# Reading a nanobody interface, substitution by substitution

A glutamine sits amid the leucines and alanines of a helix, placing a polar amide in an otherwise greasy stretch. It belongs to our target, a bacterial 4Fe-4S ferredoxin-type domain-containing protein. All structures and binding changes here are computational predictions, unconfirmed by measurement.

Target: MGYHEWKSCIDACLQCAAVCNHCAASCTQEDDVNMMANCIALDMQCAAVCYTAAQLMSMGSDKAKAMCVICAELCEACGNECGKHDMKHCQECSQLCLACAQECRKMAA

Starting nanobody: DVQLQESGGGLVQAGGSLRLSCAASGSILDFPVKGWWRQAPGKEREFVARIIGGDDTKLADSVKGRFTISIDSAENTLALQMNRLKPEDTAVYYCFAARSRLYWGQGTQVTVSS

Numbering is sequential along each chain rather than by an antibody scheme. That glutamine is the target's Gln95. Substitutions are always in the binder, and each mutant is built on, and compared with, the best design so far.

## L102F

The binder's Leu102, in CDR3, rests against target Leu96. What does an aromatic ring do here?

Result: a predicted gain, and Phe102 is carried forward. It keeps Leu96 and adds target Glu92 and Gln95, so its broader face probably covers more of the helix.

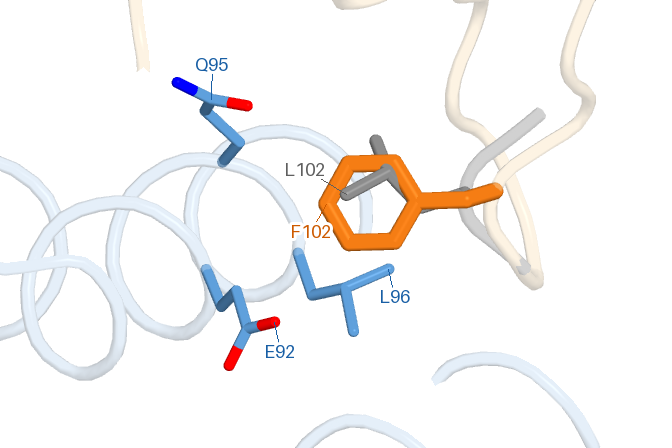
L102F beside target Glu92, Gln95 and Leu96, with the old side chain gray, the new one orange and target residues blue. Dashes in these pictures mark polar contacts in a single prediction; only those that persist from model to model count as bonds in the text.

## F96G

In CDR3, binder Phe96 lies against target Gln95. What happens without its side chain?

Result: a large predicted loss. No reliable pose emerges. Glycine probably leaves a cavity and loosens the base of the loop.

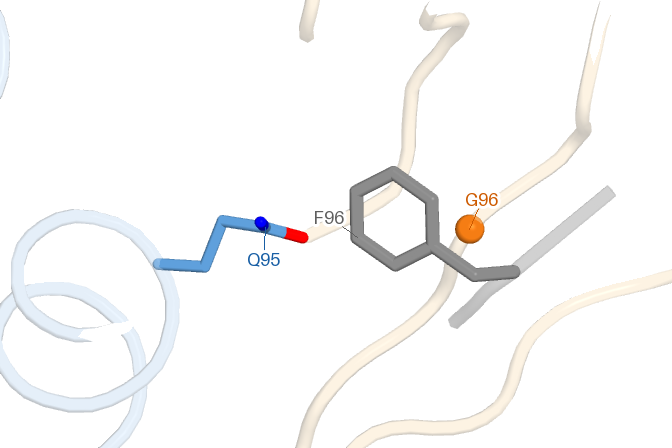
F96G near target Gln95.

## F31Y

Binder Phe31, in CDR1, has no consistent contact with the target. Does adding a hydroxyl matter?

Result: the mutant is superior by the score, so Tyr31 stays. It has no consistent contact either, leaving the gain unexplained.

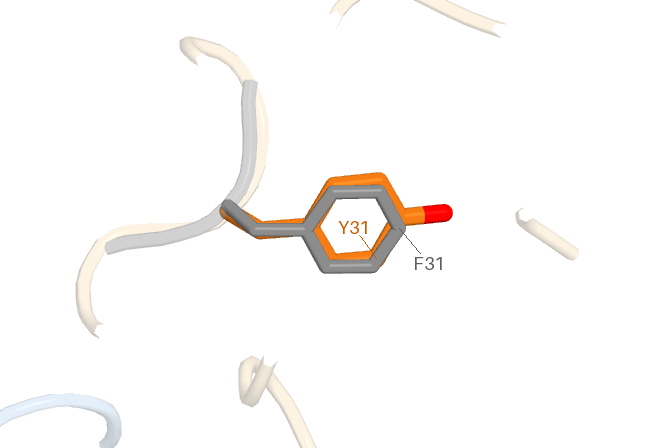
F31Y, with no target residue close enough to draw.

## K58L

The binder's CDR2 residue Lys58 grazes target Gly83. How does uncharged leucine compare?

Result: the prediction hardly moves, and Lys58 remains. Leucine brushes Gly83 and target Gln91, apparently too lightly to matter.

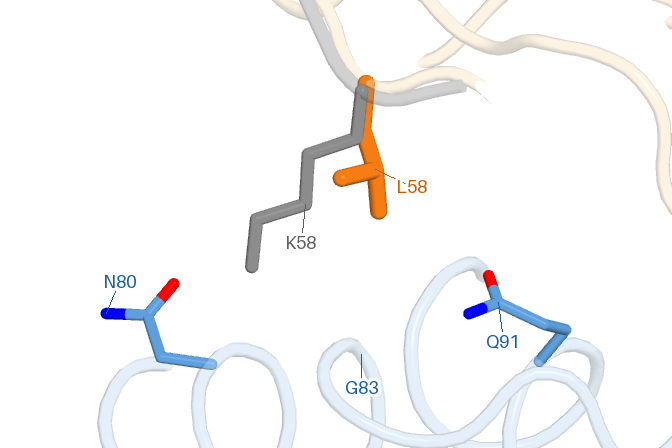
K58L with target Asn80, Gly83 and Gln91.

## P32G

Binder Pro32, in CDR1, sits against target Ala99 and Gln102. What if flexible glycine replaces it?

Result: a draw by the score, so proline stays. Glycine only skims Gln102, suggesting that the proline's contacts are dispensable.

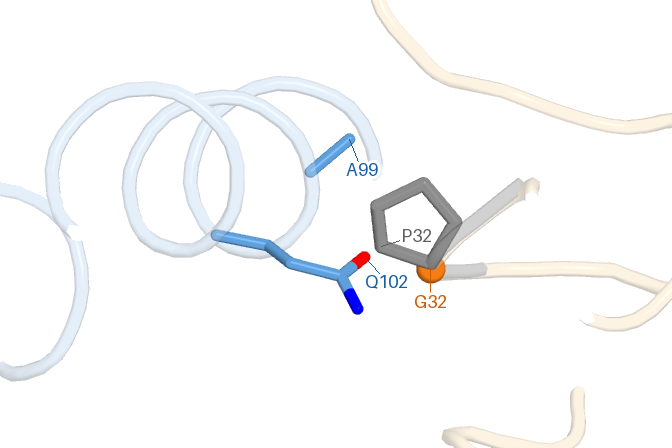
P32G with target Ala99 and Gln102.

## V33I+S100N

Binder Val33 in CDR1 contacts target Gln95, Leu98 and Ala99, while Ser100 in CDR3 meets Asp11 and Ala12 on another target helix. What comes of enlarging both?

Result: no clear predicted change, and neither is kept. Both retain their partners, while binder Pro32 loses target Ala99. The added bulk seems to find nothing new.

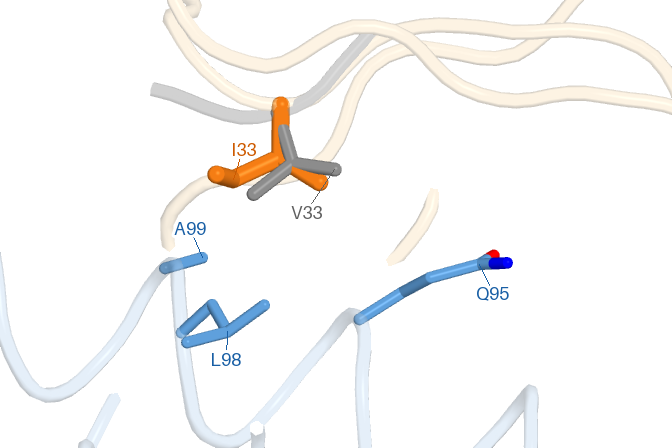
V33I with target Gln95, Leu98 and Ala99.

## I52P+A98R

The binder's Ile52 in CDR2 leans on target Leu98, and its Ala98 in CDR3 just reaches target Ala99. How do proline and arginine fare?

Result: the pair is far inferior by the score, with no dependable pose. Proline may distort CDR2, or arginine may crowd the helix; we cannot separate their effects.

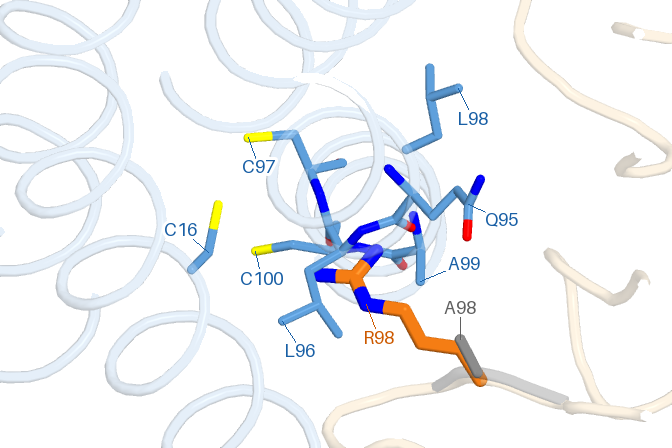
A98R laid onto the earlier design's pose, near target Cys16 and Gln95 through Cys100.

## R101K

Binder Arg101, in CDR3, lightly touches target Gln15 and Leu96. What about a different positive side chain?

Result: the prediction is level, and arginine remains. Lysine brushes only Leu96, so the faint Gln15 contact probably contributes little.

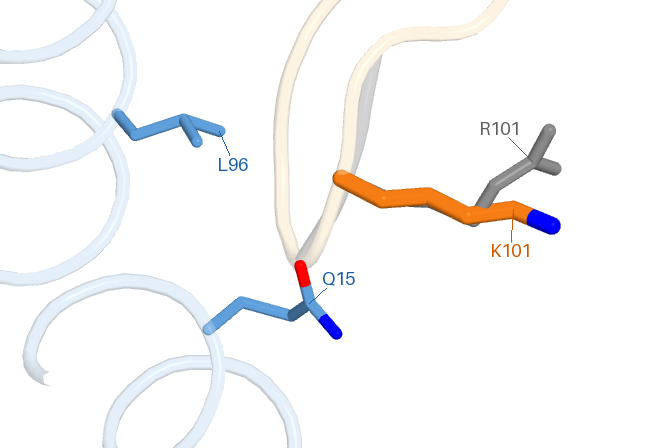
R101K with target Gln15 and Leu96.

## P32S+R101M

Binder Pro32 contacts target Ala99 and Gln102, and Arg101 grazes target Gln15 and Leu96. What do serine and methionine do together?

Result: a large predicted loss. Ser32 keeps the proline's partners and Met101 settles against Gln15. However, binder Arg99 leaves target Glu103, and binder Ser100 trades target Asp11 and Ala12 for Ser8. A shift in CDR3 may be responsible, though neither substitution is isolated.

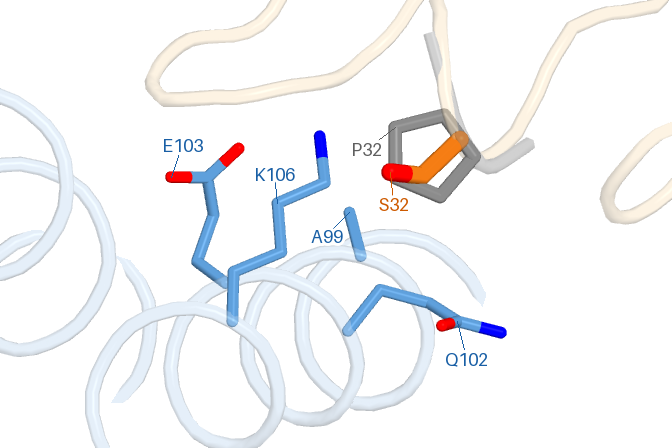
P32S with target Ala99, Gln102, Glu103 and Lys106.

## F102L

Binder Phe102 spans target Glu92, Gln95 and Leu96. With Tyr31 now present, what does returning to leucine do?

Result: this mutant is far inferior by the score. Leucine holds Glu92 and Leu96 but misses Gln95, and a new hydrogen bond from binder Arg99 to target Ser8 does not compensate. Covering Gln95 again appears valuable.

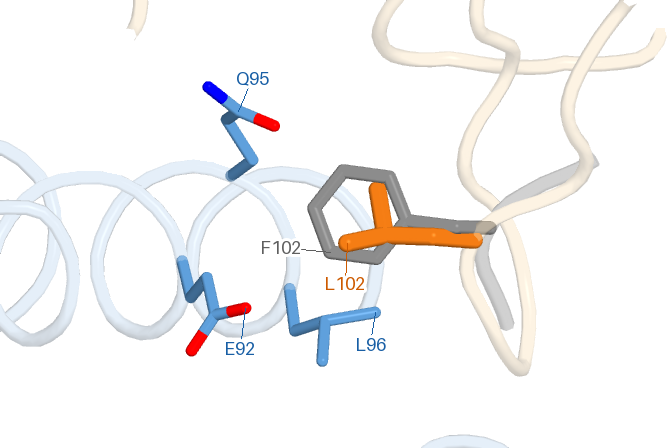
F102L with target Glu92, Gln95 and Leu96.

## V33H+R99D

Binder Val33 contacts target Gln95, Leu98 and Ala99, and Arg99 in CDR3 lies against target Glu103. What follows from a polar ring and a reversed charge?

Result: the predicted loss is large, and the pose becomes uncertain. Aspartate could repel Glu103, histidine could fit the nonpolar patch poorly, or both.

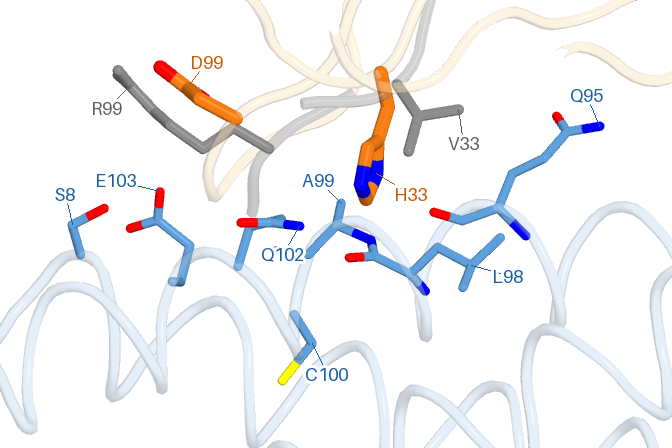
V33H+R99D laid onto the earlier design's pose, with nearby target residues including Gln95, Leu98, Ala99 and Glu103.

## S100R

Binder Ser100 adjoins target Asp11 and Ala12. What does a positive charge do there?

Result: essentially a tie by the score, so serine stays. Arginine keeps both contacts and forms a salt bridge with Asp11, while binder Glu44 meets target Lys88. The bridge may only repay the cost of shedding water and ordering a long side chain.

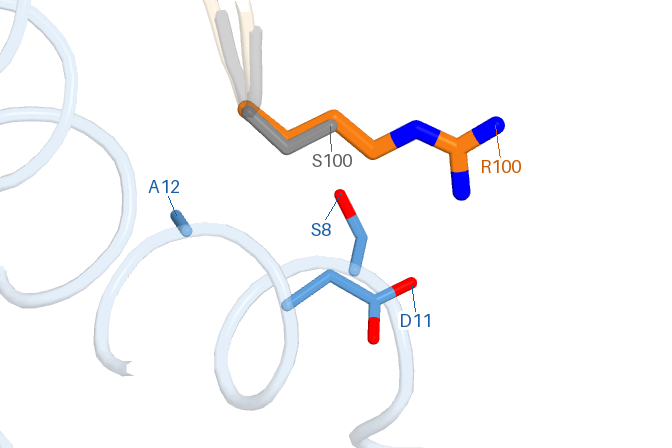
S100R with target Ser8, Asp11 and Ala12.

## R99N

Binder Arg99 rests on target Glu103. How does a short, neutral amide serve?

Result: a large predicted loss. Asparagine loses Glu103 and merely grazes target Leu96 and Ala99. Arginine's reach, its charge or both seem important.

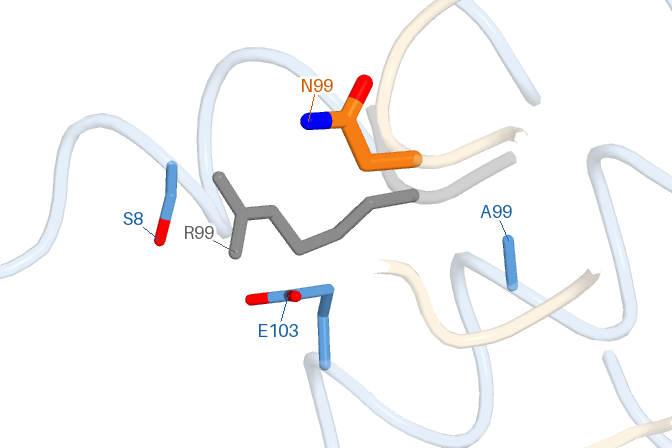
R99N with target Ser8, Ala99 and Glu103.

## S100I+R101F

Binder Ser100 meets target Asp11 and Ala12, while Arg101 skims target Gln15 and Leu96. What if both become hydrophobic?

Result: the pair is inferior by the score. Yet Ile100 adds target Ser8, Phe101 presses on Gln15, and binder Arg99 forms a salt bridge with target Glu103. These contacts do not explain the loss, though greasy groups may suit this polar edge poorly.

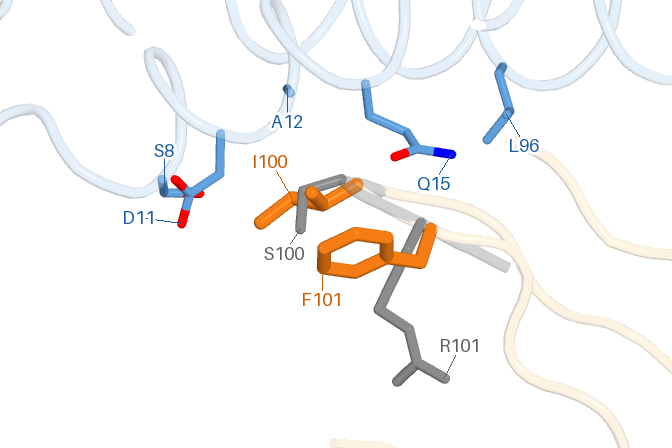
S100I+R101F with target Ser8, Asp11, Ala12, Gln15 and Leu96.

## I52D+G53Y

In CDR2, binder Ile52 contacts target Leu98, while Gly53 has no lasting partner. What do an acid and an aromatic ring bring?

Result: a predicted gain, and both are carried forward. Asp52 still contacts Leu98. Tyr53 lies against target Leu98 and Gln102 and hydrogen-bonds to Glu76 and Arg105. Elsewhere, binder Arg50 gains hydrogen bonds to target Gln91 and Ser94, and binder Glu44 meets target Lys88. Tyrosine's ring and hydroxyl plausibly suit this mixed surface, but neither substitution is tested alone, so the credit belongs to the pair.

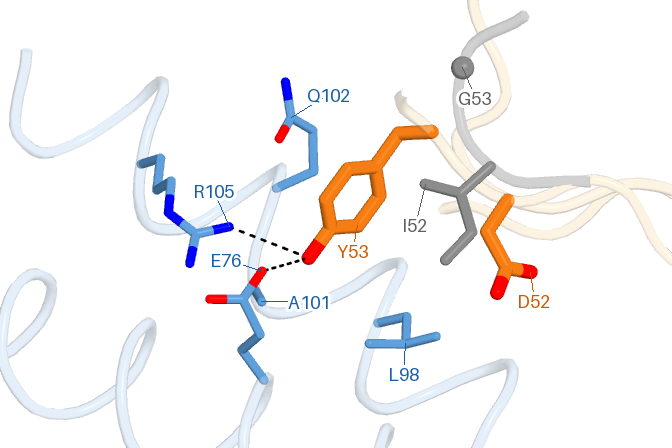
I52D+G53Y with target Glu76, Leu98, Ala101, Gln102 and Arg105.

## F102Y

Binder Phe102 covers target Glu92, Gln95 and Leu96. What does a hydroxyl change here?

Result: no appreciable difference by the score, and phenylalanine stays. Tyrosine keeps Gln95 and Leu96 and hydrogen-bonds to Gln95, but loses Glu92, perhaps an even trade.

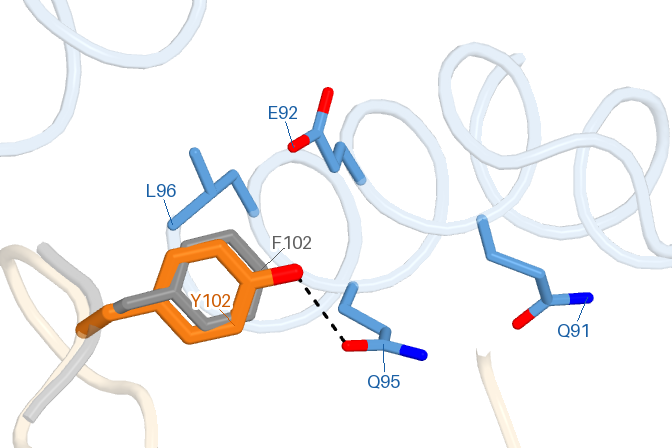
F102Y with target Gln91, Glu92, Gln95 and Leu96.

## What this target wants

The best design overall carries F31Y+I52D+G53Y+L102F. It is far superior to the start by the score, and its interface is predicted with confidence.

Final nanobody: DVQLQESGGGLVQAGGSLRLSCAASGSILDYPVKGWWRQAPGKEREFVARIDYGDDTKLADSVKGRFTISIDSAENTLALQMNRLKPEDTAVYYCFAARSRFYWGQGTQVTVSS

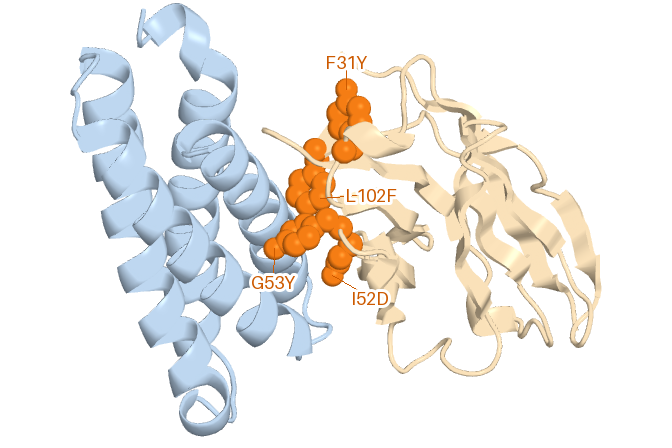
The final complex, with the target pale blue, the binder pale orange and side chains that differ from the start as orange spheres.

The predictions favor surrounding target Gln95. Binder Phe96 and an aromatic ring at 102 lie against it, joined by Val33, Trp37 and Arg50. Toward one end of that helix, the untested framework residues Phe47 and Glu44 meet target Gln91 and Lys88, respectively. Toward the other, the predictions favor binder Arg99 opposite target Glu103. They also favor the Asp52 and Tyr53 pair over target Leu98, with the tyrosine bonding to target Glu76 and Arg105. Binder Tyr31 helps for reasons the contacts do not reveal.

Binder positions 32, 58, 100 and 101 each accept a substitution without predicted benefit, although both double mutants that remove the positive charge at 101 fare worse. The predictions argue against losing the ring at binder position 96 or 102, replacing Arg99 with a short neutral or acidic residue, and combining I52P with A98R. Above all, they favor preserving the contacts with the central helix, since an extra salt bridge or hydrophobic contact at the rim need not yield a gain.